# Fitting an antibody to the helical face of a cupin domain

The surface covered by this binder was largely helical, with a proline, a methionine and a leucine set among charged and polar side chains. It belonged to a cupin domain from Oscillospiraceae, and the binder was an antibody Fv, numbered here sequentially along each chain.

Target sequence: MPQRMTAEMVAASGVTCNHQEMENGERRFRLLGPDGSGYIRCENPGGPVWENSHLHHTTREFILVQQGPVICAVYRQGKAVLRLLETGDCFCPDPGVPHDLCMGAGAVVHAVKYGSCPAGDWAPSPELDMCVRKLSWEQALQLAEG

Starting design: VH: EVQLVQSGPELKKPGASVKVSCKASGYTFTNDYINWVRQAPGQGLEWMGWIYTGDAYTTYADDFKGRFVFSLDTSVSTAYLQISSLKAEDTAVYYCEREDDSSNWGQGTLVTVSS VL: DIQVTQSPSSLSASVGDRVTITCITSTDLATVLNWYQQKPGKVPKLLISGASTLQPGVPSRFSGSGSGTDFTLTISSLQPEDVATYYCLQNLAMPFTFGQGTKVEIK

Predicted starting complex, target first:
């Protein structure tokens, strides 16, 4: 039978359990392994909001949309390329590719971080951020569907 | 109240350098963007590039790669534009601008380059 | 680079006239286009963001419309204080590009 984990059992596993309310209103629930791998559930209880544009140098990331809509963005050849993600869709940015998400109202996503996950592997992407942070949901949607 | 206050006008000879300052107040300076815009006399507006105040990462438009250098001093919430090897065609008003919902502009700095 | 072609380059109109300025772009911008007003001897001022969103304190005679590649700034009834040069700006993709400007004068 599956056993409900106590705080002591979580600590003994070597997994860090952390969740945080973000400045942009998202709630993040994190399980981080001692090898740097991890899992994050991101919930957006409010209206549409952009996350922080970033990249990972070696960490691989797999993002599943539990509840859409979500717009993903990648930076490529000097511009943001946007795509609409619906419930059940996945987004898998390669290492070194700047990316971001615009979480629609009520959106929920799950992110798995795997592969080589060294400390300090995260970097901000000012180029992508400057392109997308100004976009409203409606603008981003039009660009994603165009 | 958000304000960008620029240094005063400069009169320079060809080959000299100039450093224009843009001091920000009324908002959190770091993790934001400062654009630089040029306007030659009687001409239109020309985007020169921007600097990210989080880590001083810069982007320059092609025509401004080389002699034009953006920099920061975050301890005094100030952005700088330095122009080296000044040419007569660098004569212009140079604006700093915070790209945000409100689009706040500095008052402009006239740089005049003449022999 | 995204080309932004603004027209006309200048115009003269009478007080009370309807004035229309256009920007045509080489790339679909959705609504990621701003309009600025620069009065003689003054710094530029943002009038309209996102193609159609009027900024606080801007008179209601100003309006913006358009999406994609065709954008229009309209002054429904020109006033003497509207004498200025008007610029559009695409800030979707770097390098950001201004239109060439439209100088508006009173007859």
């Amino acid at each position: 039978m599956p056993q409900r984990m106590t705080a002591e059992m979580v600590a003994a596993s070597g997994v860090t359990c952390n969740h945080q309310e973000m400045e942009n209103g998202e709630r993040r629930f994190r399980l981080l392994g001692p090898d740097g791998s991890g899992y994050i559930r991101c919930e957006n209880p409010g209206g549409p909001v952009w996350e922080n544009s970033h990249l990972h140098h070696t960490t691989r990331e797999f993002i599943l949309v539990q509840q859409g809509p979500v717009i993903c963005a990648v930076y490529r050849q000097g511009k943001a390329v946007l795509r609409l993600l619906e419930t059940g869709d996945c987004f898998c940015p390669d290492p070194g590719v700047p990316h971001d998400l615009c979480m629609g109202a009520g959106a929920v996503v799950h992110a798995v971080k795997y592969g080589s996950c060294p400390a300090g592997d995260w970097a901000p992407s000012p180029e992508l951020d400057m392109c997308v942070r100004k976009l409203s949901w409606e603008q981003a949607l039009q660009l994603a569907e165009g | 109240e958000v304000q960008l206050v620029q240094s005063g006008p400069e009169l320079k000879k060809p080959g000299a350098s100039v450093k224009v300052s843009c001091k920000a107040s009324g908002y959190t300076f770091t993790n934001d963007y400062i654009n630089w815009v040029r306007q030659a006399p009687g001409q239109g507006l020309e985007w020169m590039g921007w600097i990210y105040t989080g880590d001083a990462y810069t982007t320059y438009a092609d025509d401004f790669k080389g002699r034009f250098v953006f920099s920061l001093d975050t301890s005094v919430s100030t952005a700088y534009l330095q122009i080296s090897s000044l040419k007569a065609e660098d004569t212009a008003v140079y604006y700093c601008e915070r790209e945000d919902d409100s689009s706040n502009w500095g008052q402009g700095t006239l740089v005049t380059v003449s022999s | 680079d995204i080309q932004v072609t603004q027209s006309p380059s200048s115009l003269s109109a009478s007080v009370g006239d309807r004035v229309t300025i256009t920007c045509i772009t080489s790339t679909d911008l959705a609504t990621v286009l701003n309009w600025y007003q620069q009065k003689p001897g003054k710094v530029p001022k943002l009038l309209i963001s996102g193609a159609s969103t009027l900024q606080p304190g801007v008179p209601s005679r100003f309006s913006g419309s358009g999406s994609g590649t065709d954008f229009t700034l309209t002054i429904s009834s020109l006033q003497p204080e509207d004498v200025a040069t008007y610029y559009c700006l695409q800030n979707l993709a770097m390098p950001f590009t201004f239109g060439q400007g439209t100088k508006v004068e009173i007859k």

At the outset, the heavy chain covered the target from Pro126 to Lys134, while the light chain shared that stretch and extended to Gln139, Gln142 and Leu143. Each trial made one replacement in the reference, meaning the best design so far. All structures and all shifts in binding came from computation, and none was checked by experiment.

## 1. Heavy-chain Glu99 to Tyr

Changing Glu99 to Tyr in CDR-H3 was predicted to impair binding severely. The glutamate had packed on the target's Met130, formed a salt bridge with Lys134 and hydrogen-bonded through its backbone to Arg133. Tyrosine gave no reliable pose, perhaps because it added bulk while removing the charge.

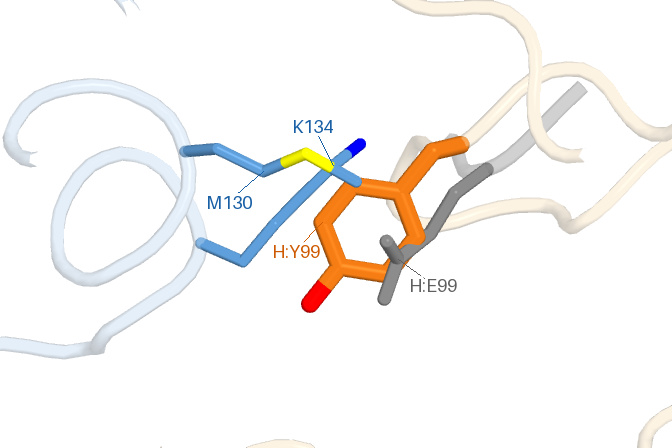
Heavy-chain Glu99 to Tyr near Met130 and Lys134, with the old side chain gray, the new one orange and target residues blue. Each close-up shows one of several predicted models, with close polar atoms joined by dashes; only those that persist from model to model count as bonds in the text.

## 2. Heavy-chain Tyr57 to Phe

Predicted binding was essentially unchanged by Tyr57 to Phe, in CDR-H2. Both rings lay against the target's Pro126 and Glu127, but only tyrosine hydrogen-bonded to Glu127. The hydroxyl therefore seemed dispensable, though the reference kept it.

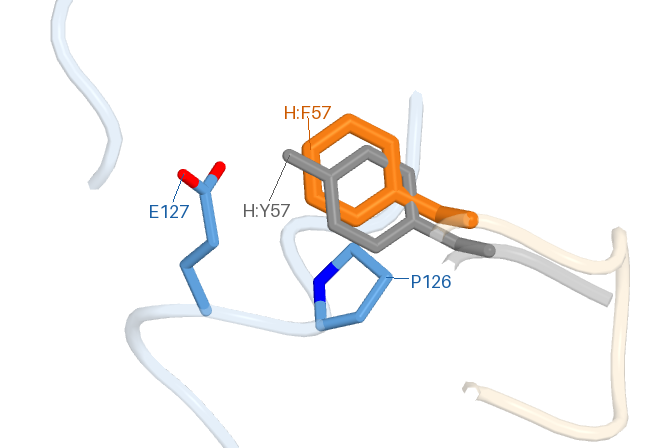
Heavy-chain Tyr57 to Phe beside target Pro126 and Glu127.

## 3. Heavy-chain Tyr57 to Asp

Tyr57 to Asp was predicted to impair binding greatly, and the complex could not be modelled with confidence. Aspartate probably lost the ring's packing while bringing negative charge close to the target's Glu127.

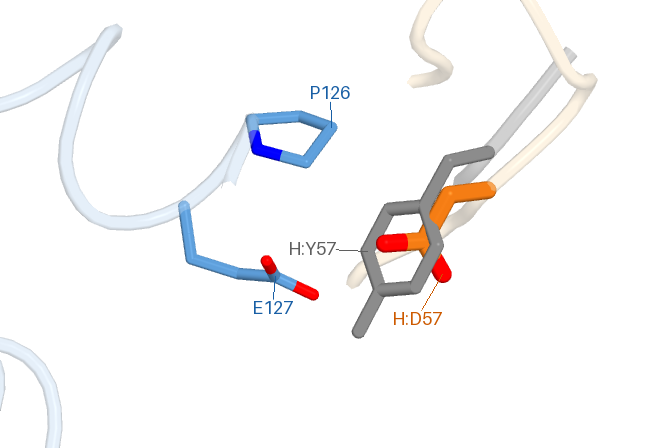
Heavy-chain Tyr57 to Asp beside target Pro126 and Glu127.

## 4. Heavy-chain Tyr57 to Glu

With Tyr57 to Glu, the prediction was again greatly impaired binding and an uncertain pose. A longer acid was no remedy. Together, these variants suggested that the target's Pro126 and Glu127 suited an uncharged aromatic neighbour.

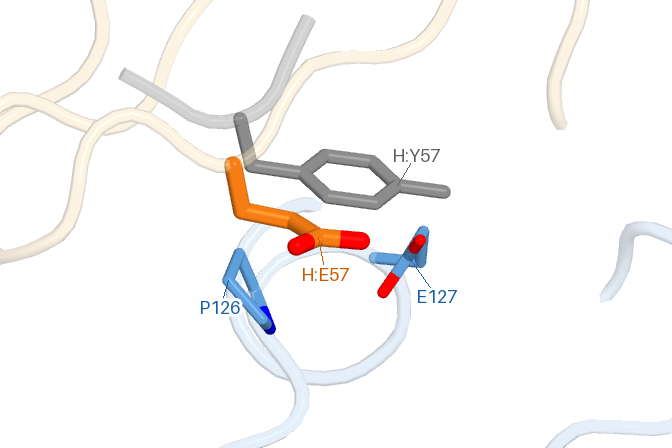
Heavy-chain Tyr57 to Glu beside target Pro126 and Glu127.

## 5. Light-chain Gly50 to Thr

In CDR-L2, Gly50 to Thr was predicted to impair binding sharply. Glycine had only grazed the target's Gln139, yet threonine left no dependable pose. Its branched side chain may have lacked room.

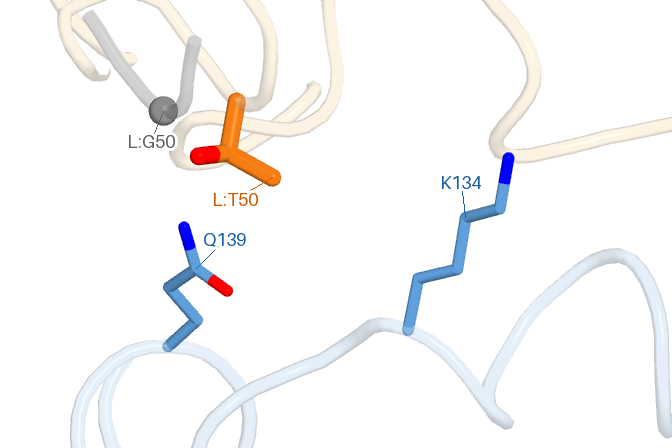
Light-chain Gly50 to Thr near target Lys134 and Gln139.

## 6. Light-chain Asn91 to Gln

A large predicted impairment of binding followed Asn91 to Gln, in CDR-L3. Asparagine had rested against the target's Lys134 and made a backbone hydrogen bond to it. Glutamine could not be placed confidently, hinting that even an extra methylene disturbed the fit.

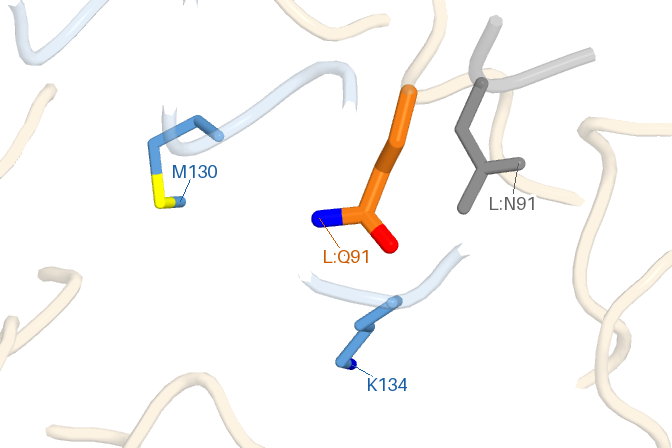
Light-chain Asn91 to Gln near target Met130 and Lys134.

## 7. Heavy-chain Tyr52 to Gln

Tyr52 to Gln, in CDR-H2, was predicted to impair binding substantially, leaving the pose unresolved. Tyrosine had packed against the target's Pro126. Aromatic faces pair well with proline rings, and a flexible amide was probably a poor substitute.

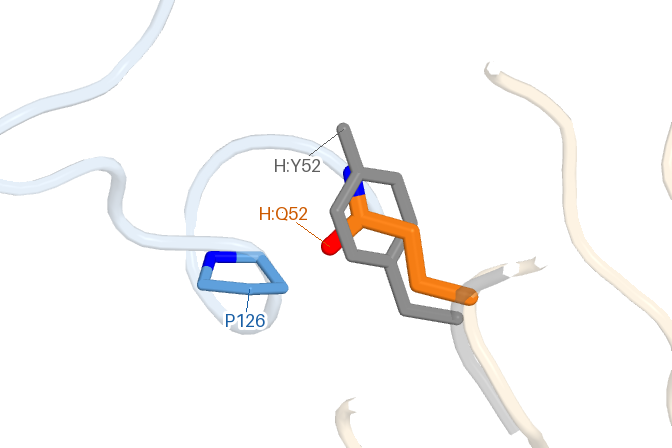
Heavy-chain Tyr52 to Gln beside target Pro126.

## 8. Heavy-chain Tyr33 to Leu

Binding was predicted to be impaired by Tyr33 to Leu, in CDR-H1. Tyrosine had packed on the target's Pro126, Met130 and Arg133, and hydrogen-bonded to Asp129 and the Pro126 backbone. Leucine, which yielded no trustworthy pose, offered neither ring nor hydroxyl, so either loss could have mattered.

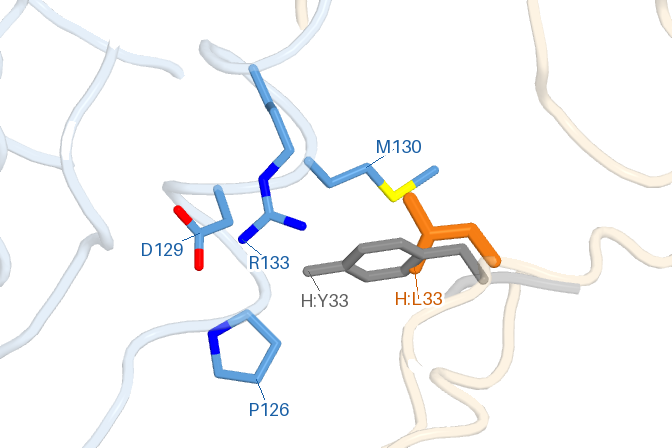
Heavy-chain Tyr33 to Leu near target Pro126, Asp129, Met130 and Arg133.

## 9. Light-chain Phe96 to Lys

The replacement Phe96 to Lys, in CDR-L3, was predicted to impair binding. Phenylalanine had lain against the target's Met130, whereas the lysine variant found no convincing arrangement. A positive charge presumably suited neither that nonpolar contact nor the target's nearby Lys134.

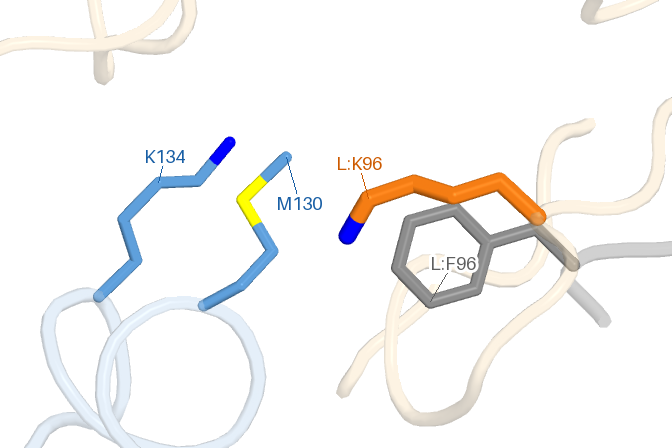
Light-chain Phe96 to Lys near target Met130 and Lys134.

## 10. Light-chain Gly50 to Ala

Gly50 to Ala was predicted to impair binding heavily, again without a reliable pose. Glycine's faint contact with the target's Gln139 did not explain this. Since methyl and branched side chains fared alike, either tight space or a backbone shape favouring glycine was plausible.

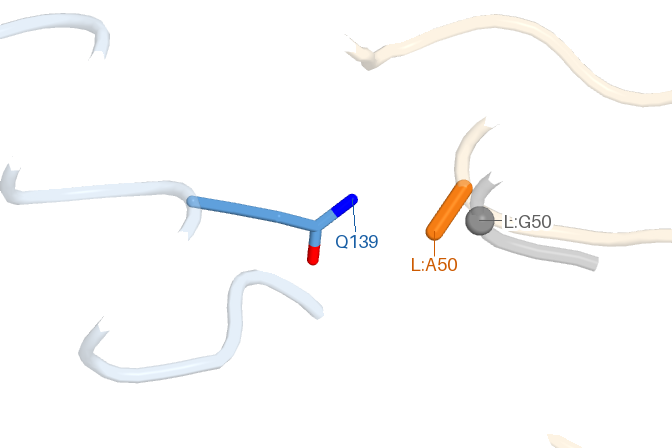
Light-chain Gly50 to Ala near target Gln139.

## 11. Heavy-chain Glu99 to Gln

For Glu99 to Gln, the prediction was impaired binding, though less so than with tyrosine. Glutamine still packed on the target's Met130 but lost the Lys134 salt bridge and the backbone bond to Arg133. With shape nearly preserved, this pointed to the value of the negative charge.

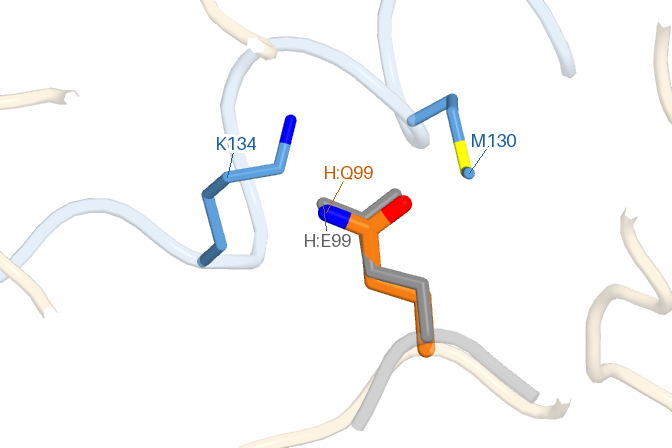
Heavy-chain Glu99 to Gln near target Met130 and Lys134.

## 12. Light-chain Asp28 to Ile

Asp28 to Ile, in CDR-L1, was predicted to impair binding markedly, and no credible pose emerged. Aspartate had merely brushed the target's Gln142 and Leu143, so its contacts left the result unexplained.

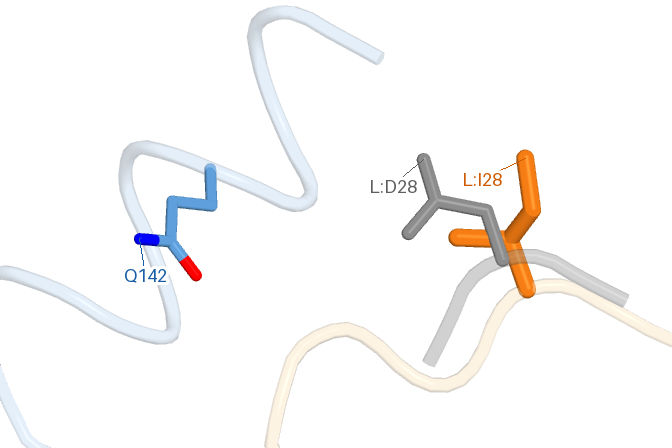
Light-chain Asp28 to Ile near target Gln142.

## 13. Light-chain Ala93 to Trp

Ala93 to Trp, in CDR-L3, was predicted to improve binding greatly and became the reference. Alanine had scarcely reached the target's Lys79, while tryptophan packed on Lys79, Ala80, Cys131 and Leu143. The broad indole apparently covered nonpolar surface that had gone unused.

Elsewhere, heavy-chain Asp32 lost its salt bridge to the target's Arg133, and heavy-chain Asn31 gained a backbone bond to that arginine. Light-chain Val32 took over packing on the target's Lys134 from Asn91.

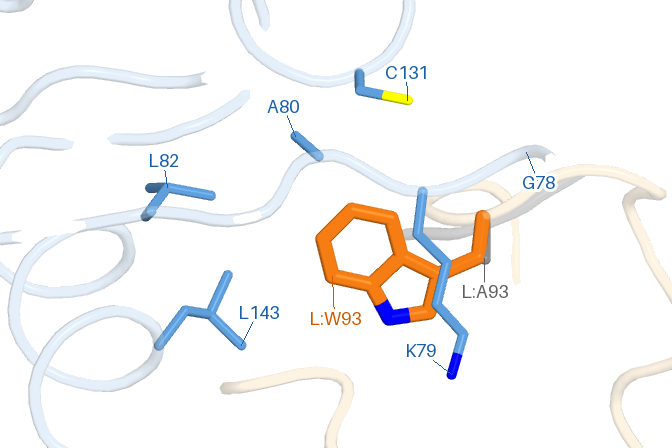
Light-chain Ala93 to Trp among target Gly78, Lys79, Ala80, Leu82, Cys131 and Leu143.

## 14. Light-chain Val32 to Ile

Val32 to Ile, in CDR-L1, made little difference to predicted binding and was not retained. Isoleucine kept the packing on the target's Lys134 and added Leu135. Losses elsewhere, including the bond from heavy-chain Asn31 to the target's Arg133, may have offset that gain.

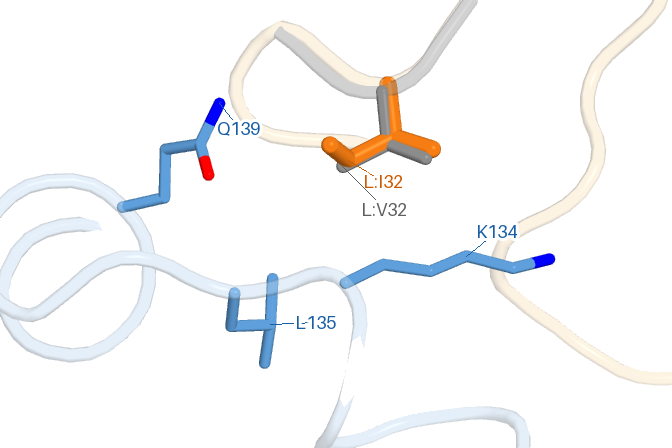
Light-chain Val32 to Ile near target Lys134, Leu135 and Gln139.

## 15. Light-chain Met94 to Tyr

Met94 to Tyr, in CDR-L3, was predicted to improve binding and joined Trp93 in the reference. In the Trp93 design, methionine had touched only the target's Gly78, through packing and a backbone-to-backbone hydrogen bond. Tyrosine kept both, added packing on Tyr75, Glu127, Met130 and Cys131, and hydrogen-bonded to the Glu127 backbone. It seemed to help by spanning the target's loop and helix.

Heavy-chain Thr59 also gained a hydrogen bond to the target's Glu127, while heavy-chain Tyr33 lost its bond to Asp129 and heavy-chain Asp100 its salt bridge to Arg133.

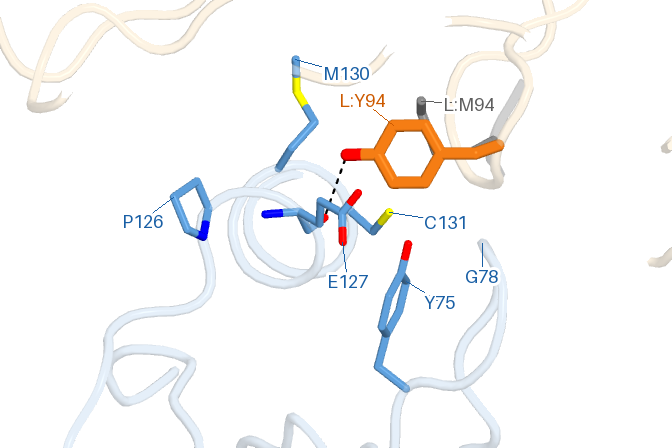
Light-chain Met94 to Tyr among target Tyr75, Gly78, Pro126, Glu127, Met130 and Cys131.

## 16. Light-chain Leu29 to Ile

Predicted binding held steady with Leu29 to Ile, in CDR-L1, and the reference stood. Both isomers only skimmed the target's Leu143, so the shifted branch probably had little to act on.

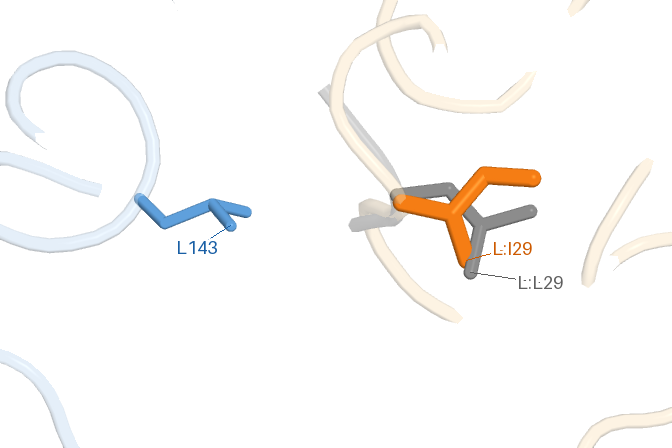
Light-chain Leu29 to Ile near target Leu143.

## 17. Light-chain Ala30 to Ser

Ala30 to Ser, in CDR-L1, left predicted binding about the same and was not adopted. Serine preserved alanine's packing on the target's Gln139 and Leu143, added Gln142, and hydrogen-bonded to Gln142 and the Gln139 backbone. Those bonds may only have replaced ones made with water.

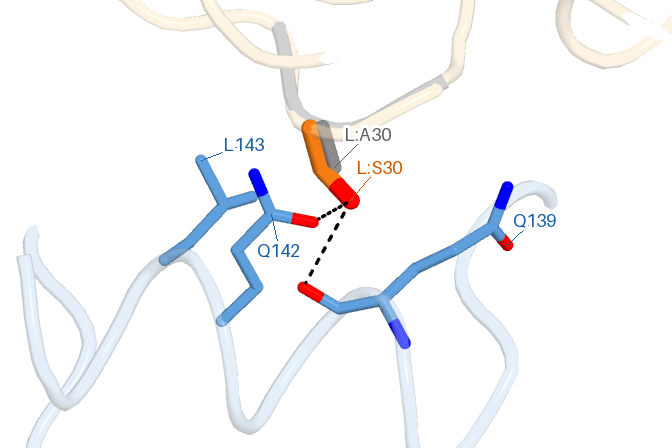
Light-chain Ala30 to Ser near target Gln139, Gln142 and Leu143.

## The resulting design and what the target favoured

The best design carried light-chain Ala93 to Trp and Met94 to Tyr. Its interface was modelled confidently, and it was predicted to bind far better than the starting design.

Final design: VH: EVQLVQSGPELKKPGASVKVSCKASGYTFTNDYINWVRQAPGQGLEWMGWIYTGDAYTTYADDFKGRFVFSLDTSVSTAYLQISSLKAEDTAVYYCEREDDSSNWGQGTLVTVSS VL: DIQVTQSPSSLSASVGDRVTITCITSTDLATVLNWYQQKPGKVPKLLISGASTLQPGVPSRFSGSGSGTDFTLTISSLQPEDVATYYCLQNLWYPFTFGQGTKVEIK

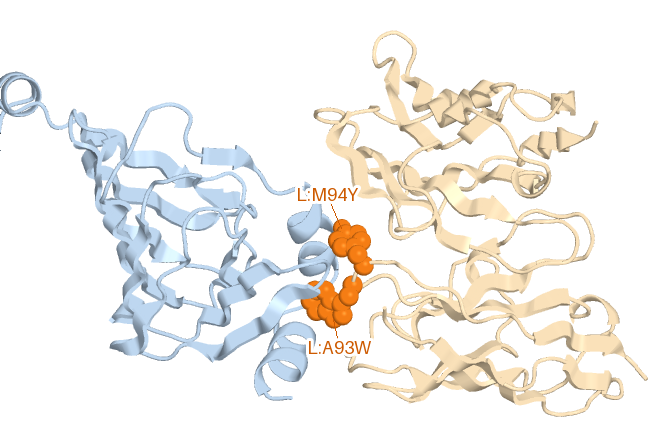
The whole final complex, with the target pale blue, the binder pale orange and side chains differing from the start as orange spheres.

The predictions favoured aromatic rings around the target's Pro126 and Met130, supplied by heavy-chain Tyr33, Tyr52 and either Tyr or Phe at 57, along with light-chain Phe96. Heavy-chain Trp50 packed there too, but was never varied. They also favoured an acid at heavy-chain 99, facing the target's Lys134, and large aromatics at light-chain 93 and 94, reaching the target's Gly78 to Ala80 stretch and Cys131.

They disfavoured acids at heavy-chain 57, lysine at light-chain 96, enlarging light-chain Gly50 or Asn91, and isoleucine in place of light-chain Asp28. Conservative replacements at light-chain 29, 30 and 32 were tolerated without predicted benefit. Overall, the models favoured preserving the aromatic core and its Lys134 salt bridge, then extending the packing outward from CDR-L3.